# Mutating a minibinder against a Nocardia WhiB regulator

The target was a WhiB family transcriptional regulator from Nocardia.

Target sequence: MRWQDDAACIGIPTDAFFPPGRSDDKERREAVLLAMRVCCTCIVRRDCARWALNVNARHGIWAAVDLGDGNRSSTVKAARARLERICGQGAAA

Starting binder: PPISVERIIRLMRDVVDGDVEASREFRRDIEQIARHGDASMLRELTRAYREIAEENPPDDRYSHFRRLGLLSLRDALDEAAEEIERRRRRR

A model of the two together, with the target as the first chain:
Amino acid sequence: MRWQDDAACIGIPTDAFFPPGRSDDKERREAVLLAMRVCCTCIVRRDCARWALNVNARHGIWAAVDLGDGNRSSTVKAARARLERICGQGAAA
Amino acid sequence: PPISVERIIRLMRDVVDGDVEASREFRRDIEQIARHGDASMLRELTRAYREIAEENPPDDRYSHFRRLGLLSLRDALDEAAEEIERRRRRR
């Protein structure tokens, strides 16, 4: 069973969801916004958020949440709280 | 509590395939390895991780999910290595 089959990001180059650079780089912020637009249309966004939490994701953009450049624990902590809201409130079933 | 390298390698493959429960089991096993200070087993698992990463097909419709799965495995293995080192230094 592959929830990924329904993901909106399919067909988009992988590097689009792992933009390089620091969080304060303008180019990185623009790449993040483009990737988030894709994730916002994704019908499996809750599954994506849940999976990202369960694998302890620290990189890339998942479920329209930017995990940052992987180096800042406070950035990752805030991002995880957002992921929990995306999947936890709706997945309480 | 026996830890099997073969079982953990199977978990790694399942994590790469997006299996949510496998990721929980993998993290639990890796934390236990770090707690016991088993650097030899961790090196063996890190080698297996690299083999799995090299087996991935070229870019396909699942590539970026696989990439996150692989990065997450690497991060967990790296964290376990750092924890073992931290415990040796703190003594």

All structures were computed, and each binding change reflects a model's prediction for the interface, not a measurement.

## 1. R61N and L68Q

Together, R61N and L68Q were predicted to reduce affinity sharply. Binder R61, in a loop, had rested against target I10, while L68 on helix 4 had sat among target W51, V55, A57 and W62. The mutant could not be placed reliably, so neither mutation could be singled out. The starting binder remained the working design.

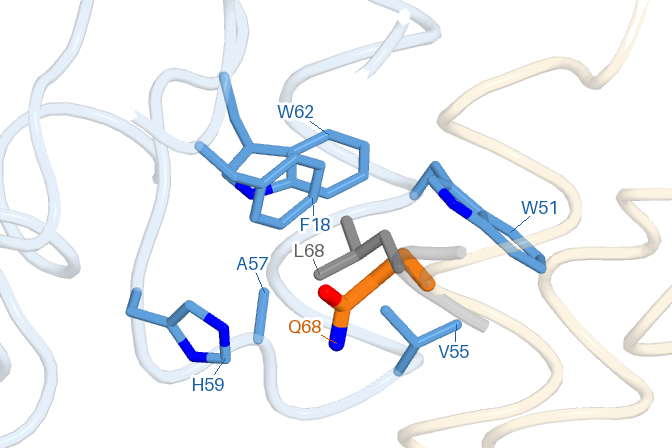
L68Q near target W51, V55, A57 and W62, with the old side chain gray, the new one orange and target residues blue. Each close-up shows one of several predicted models, with close polar atoms joined by dashes; the text follows the consensus of the predictions, so the two can differ.

## 2. S23Y

With S23Y introduced, binding was predicted to improve. On helix 2, the serine had touched target V55 and hydrogen-bonded to the backbone of N54. Tyrosine gave up that bond but lay against both V55 and N56, and its broader surface may explain the gain. Elsewhere, binder Y62 reached target M1, and binder E79 lost its salt bridge to target R58. This became the working design.

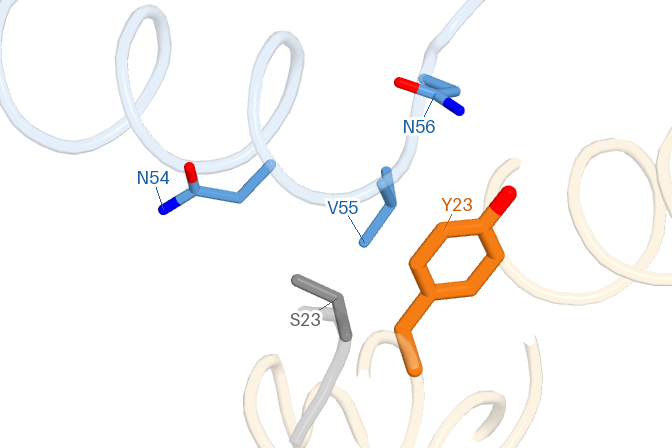
S23Y beside target N54, V55 and N56.

## 3. R24Q

The R24Q mutant's predicted affinity stayed level with the working design. This helix 2 arginine had no consistent contact by then, and glutamine added a hydrogen bond to the backbone of target N54. The bond apparently counted for little, and R24 was kept.

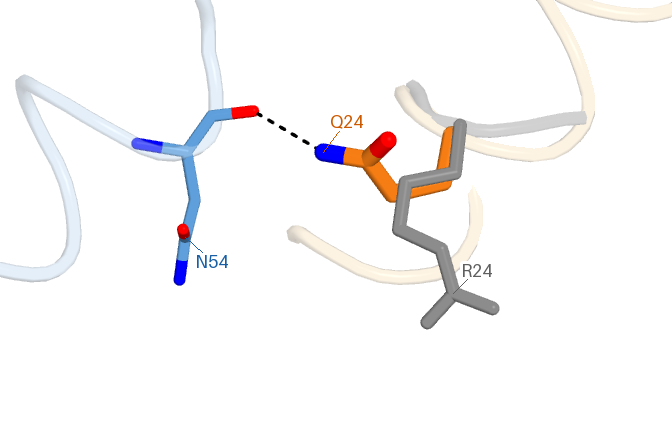
R24Q beside target N54.

## 4. V20K and R74T

V20K with R74T was computed to be affinity-neutral. V20 on helix 2 had leaned on target W51 and N54, whereas lysine only grazed N54. On helix 4, threonine dropped R74's marginal contact with target H59. Binder Y62 picked up target D5. Neither original side chain looked essential, but the pair was not adopted.

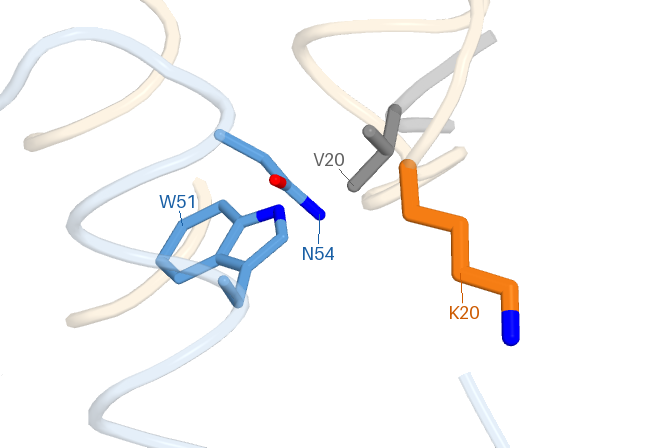
V20K near target W51 and N54.

## 5. L68Q

When L68Q went in alone, predicted binding improved. Glutamine kept leucine's contacts with target W51, A57 and W62, let go of V55 and added a hydrogen bond to W62. An uncharged amide can lie against aromatic rings while offering a polar partner, which may have suited this spot. Binder G18 also gained a backbone hydrogen bond to target W51, while binder V20 and S72 lost their packing against target W51 and V55, respectively.

L68Q was carried forward. The first mutant's collapse therefore pointed to R61N, the pairing, or the absence of Y23.

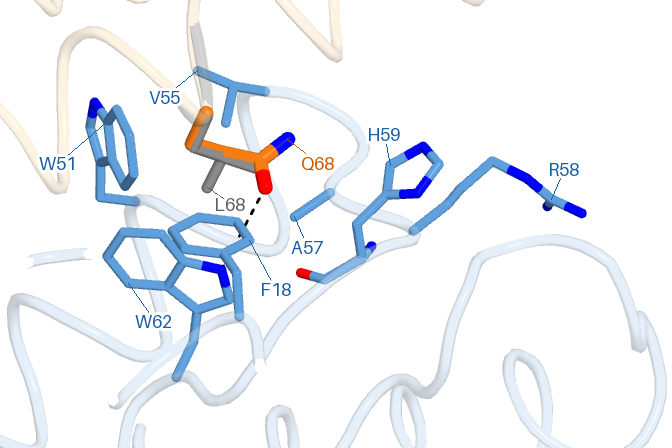
L68Q among target W51, V55, A57 and W62.

## 6. H64P and D78E

Predicted affinity for the H64P/D78E mutant rose above the working design. H64 had touched target C9, T14 and F17, hydrogen-bonding to T14 and the backbones of C9 and I12. Proline simply sat against C9 and W62. Position 78 on helix 4 stayed clear of the target throughout.

Elsewhere, binder G18 gained a backbone bond to target Q4, and binder F65 and S72 met target A7 and V55, respectively. Binder Q68 and D75 lost their hydrogen bonds to target W62 and H59. The contacts did not readily explain the gain. Proline may have stiffened the start of helix 4, though it was never tested alone. Both mutations were kept.

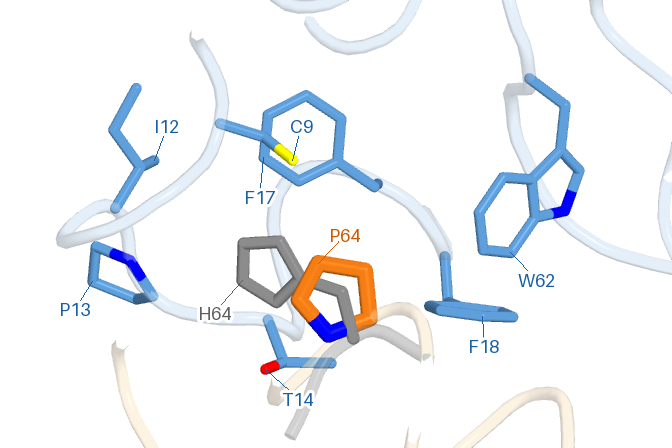
H64P near target C9, I12, T14, F17 and W62.

## 7. Y23D, R27N and L71R

Y23D, R27N and L71R together were predicted to be strongly affinity-reducing. Binder Y23 had covered target N54 and V55 and hydrogen-bonded to N56, which binder R27 only brushed. L71 on helix 4 had rested on target F18 and H59. No dependable complex emerged. Putting charges at two packing positions was a plausible cause, and the set was discarded.

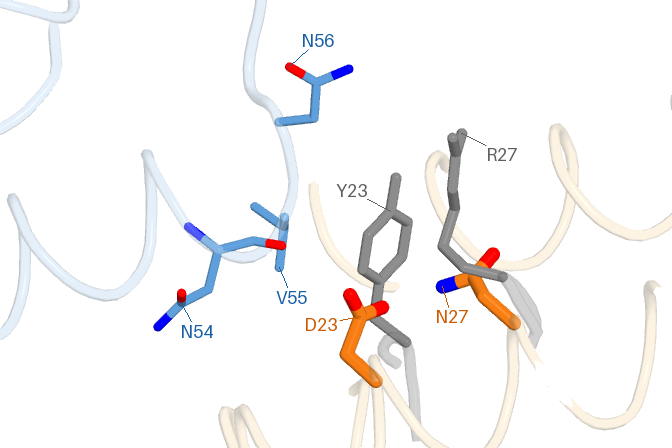
Y23D and R27N near target N54, V55 and N56.

## 8. D60N, R61Y and Q68D

With D60N, R61Y and Q68D introduced, predicted binding weakened greatly. In the binder's loop, D60 had shared a backbone hydrogen bond with target G11, and R61 had skimmed target I10. Binder Q68 had nestled against target W51, A57 and W62.

The model found no convincing placement. A short, charged aspartate may have been costly between tryptophans, but the loop changes could also have been responsible. None was retained.

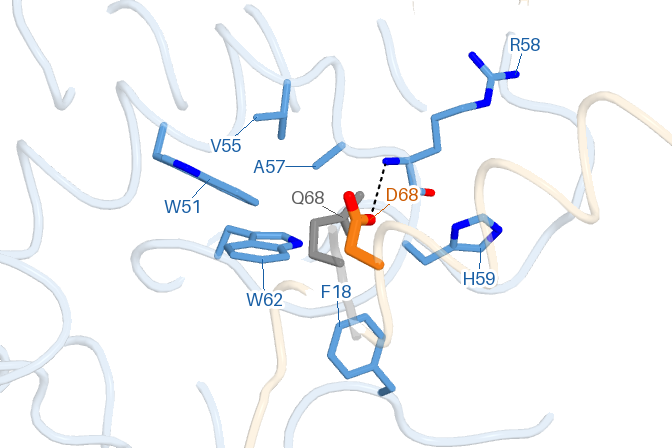
Q68D among target W51, A57 and W62.

## 9. Y62I

The Y62I mutant's computed affinity roughly matched the working design. The loop tyrosine had only skimmed target D5 and I10, and isoleucine bonded through its backbone to target T14. Binder D75 regained its bond to target H59, while binder G18 lost its bond to target Q4. The ring seemed dispensable at this stage, but Y62 stayed.

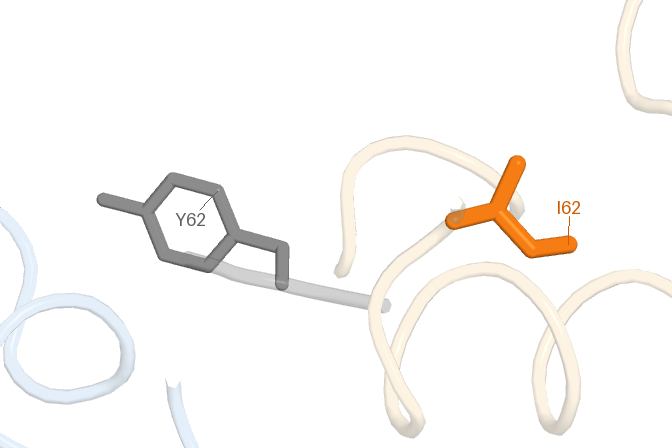
Y62I, with the old binder overlaid on the new pose and no target residue near enough to draw.

## 10. F65Y

F65Y was predicted to reduce affinity. On helix 4, phenylalanine had filled a pocket formed by target W3, Q4, A7, C9, W51 and W62. Tyrosine kept most of these, trading C9 for C48, and binder V20 reached target V55. The added hydroxyl gained no hydrogen bond, so burying it in a largely nonpolar pocket probably carried a cost. F65 was retained.

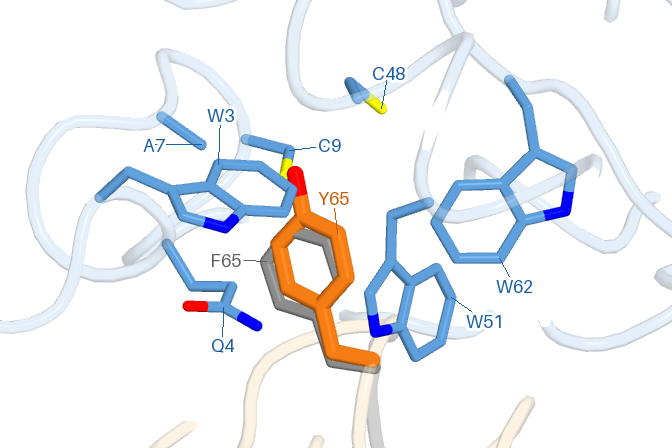
F65Y among target W3, Q4, A7, C9, C48, W51 and W62.

## 11. D17G, S63D and E79D

Once D17G, S63D and E79D were introduced, binding was expected to improve. Loop residue S63 had hardly reached target T14, but aspartate formed a salt bridge with target R2 and touched I10. On helix 4, D79 made a salt bridge with target R58 that E79 had lost. G17 on helix 1 preserved the backbone bond to target R2.

Binder Y62 also settled against target G11 and I12, with a backbone bond to G11, while binder P64 left target W62. Pairing acids with both arginines probably helped, although no mutation was isolated. All three entered the working design.

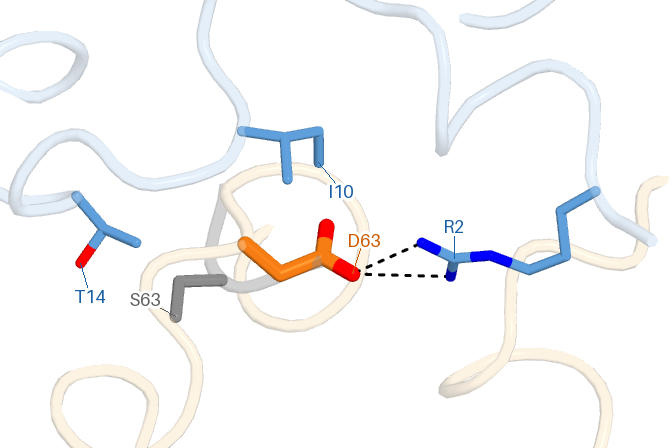
S63D near target R2, I10 and T14.

## 12. R24Q, E31Q and R90A

Predicted affinity for R24Q with E31Q and R90A stayed about level. Q24 again bonded to the backbone of target N54, which arginine had only grazed, and binder V20 picked up target V55. Positions 31 (helix 2) and 90 (helix 4) engaged nothing on the target before or after. The set was dropped.

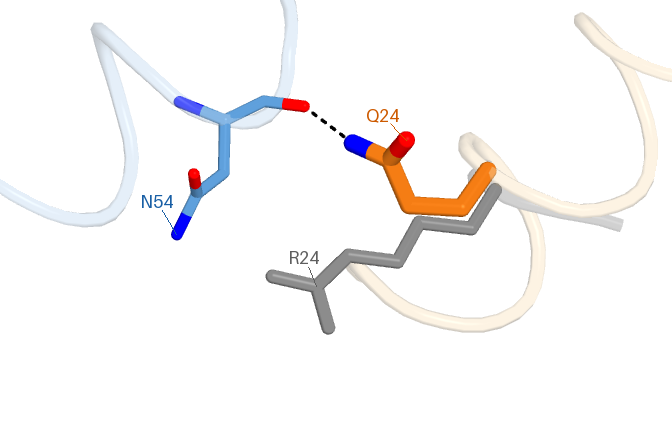
R24Q next to target N54.

## 13. R24Q, D29L and R90A

R24Q, D29L and R90A were modelled as affinity-neutral. This time glutamine, like arginine, merely brushed target N54. Positions 29 (helix 2) and 90 stayed off the interface, so little changed there, and the working design stood.

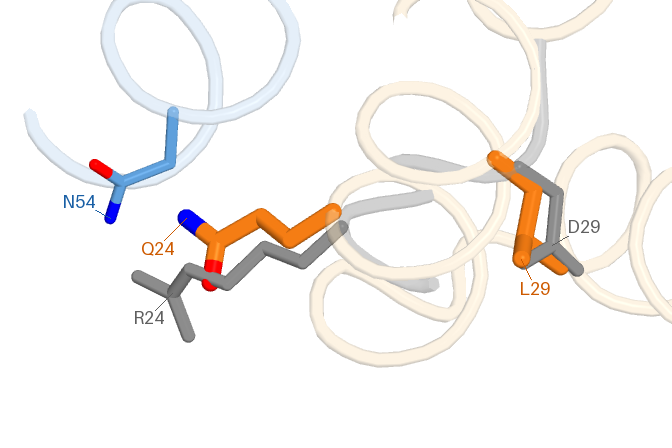
R24Q and D29L, shown with target N54.

## 14. L45A

With L45A, predicted binding stayed about the same. Neither side chain at this helix 3 position engaged the target, which fit the flat result. The mutation was not kept.

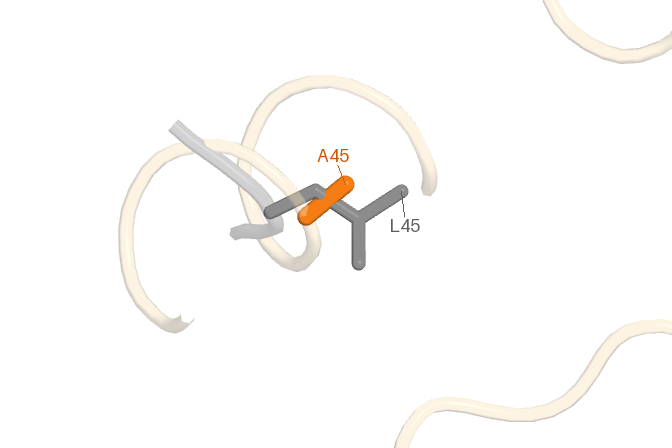
L45A, with no target residue near enough to draw.

## 15. I3V, V20A and R27A

The I3V/V20A/R27A mutant's expected affinity was close to that of the working design. Position 3, in a loop, remained off the interface. A20 traded valine's packing against target N54 for glancing contacts with W51, N54 and V55, and A27 lost arginine's faint touch on target N56.

Binder Y23 also lost its contact with target N54 and its hydrogen bond to N56, suggesting that neither was essential. The set was not adopted.

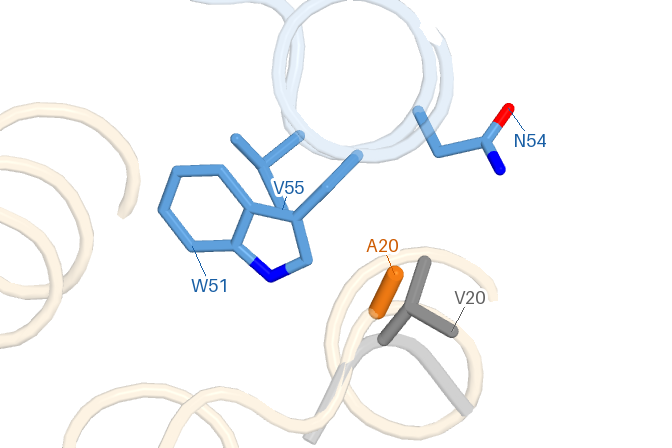
V20A near target W51, N54 and V55.

## 16. Y23L, R27I and R74S

Y23L, R27I and R74S together were predicted to cut affinity severely. Binder Y23 had spanned target N54, V55 and N56, hydrogen-bonding to N56, while binder R27 and R74 had only skirted target N56 and H59, respectively. The mutant had no trustworthy binding position.

Both arginines had been replaced in neutral mutants, so suspicion fell on Y23L. Still, serine had been workable at 23, and these particular substitutions were never separated. All were discarded.

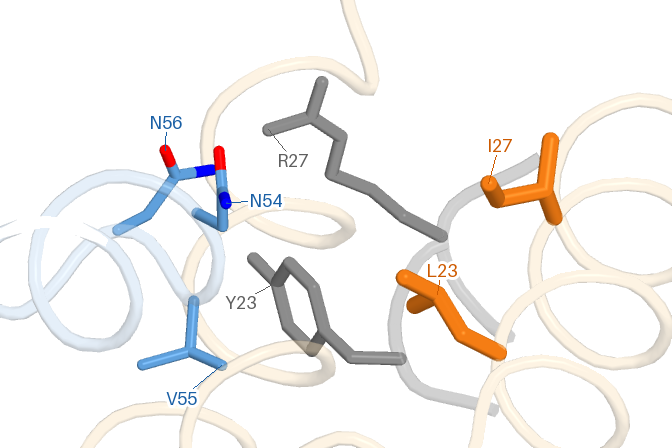
Y23L and R27I near target N54, V55 and N56, with the mutant overlaid on the earlier design's pose.

## 17. A39S

Adding A39S left predicted binding essentially unchanged. Neither alanine nor serine at this helix 3 position had a lasting contact with the target, and A39 stayed.

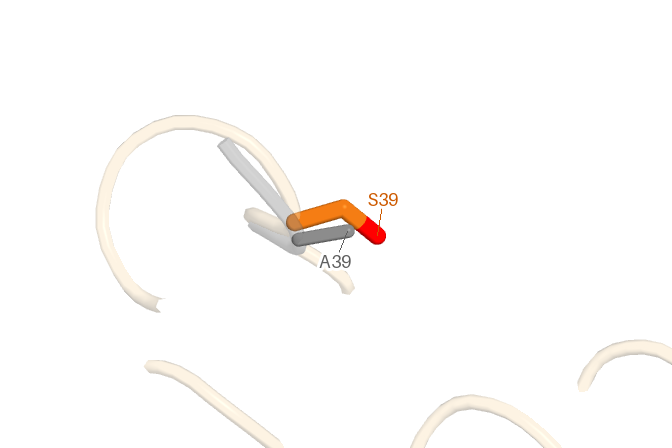
A39S, with no target residue within drawing range.

## What this target wants from a binder

The best design was mutant 11, carrying D17G, S23Y, S63D, H64P, L68Q, D78E and E79D. It had a confidently modelled interface and was predicted to bind far better than the starting binder.

Final sequence: PPISVERIIRLMRDVVGGDVEAYREFRRDIEQIARHGDASMLRELTRAYREIAEENPPDDRYDPFRRQGLLSLRDALEDAAEEIERRRRRR

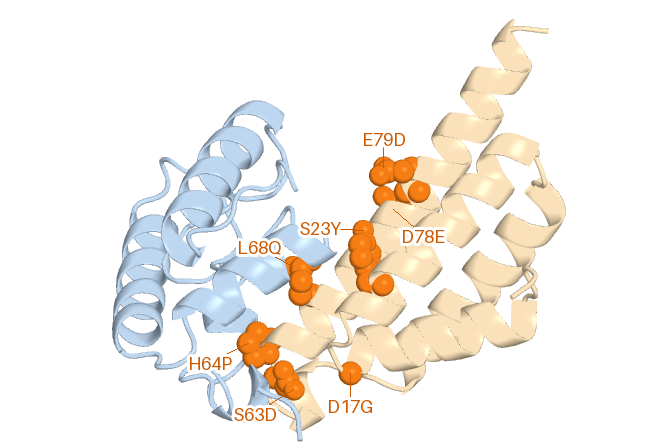
The final complex, with the target pale blue, the binder pale orange and side chains that differ from the start as orange spheres.

The predictions favored an interface built around helix 4. Phenylalanine suited binder position 65, in the pocket lined by target W3, W51 and W62, and uncharged glutamine suited 68 beside it. Proline at 64 came in with an improving pair. Binder L71 covered target F18, and binder S72 bonded to the backbone of target V55. On helix 2, the model preferred tyrosine at 23, lying across target N54 to N56.

Around this core, the favored design matched charges: binder D63 with target R2, binder R67 with target D15, and binder D75 and D79 with target R58. Binder G17, G18 and Y62 supplied backbone hydrogen bonds. Positions 20 and 24 tolerated the substitutions tried without any predicted gain.

The clearest thing to avoid was a hydroxyl on the ring at 65. The predictions also disfavored combinations containing aspartate or leucine at 23, aspartate at 68, arginine at 71, or a replacement for R61, though none of those changes was tested alone.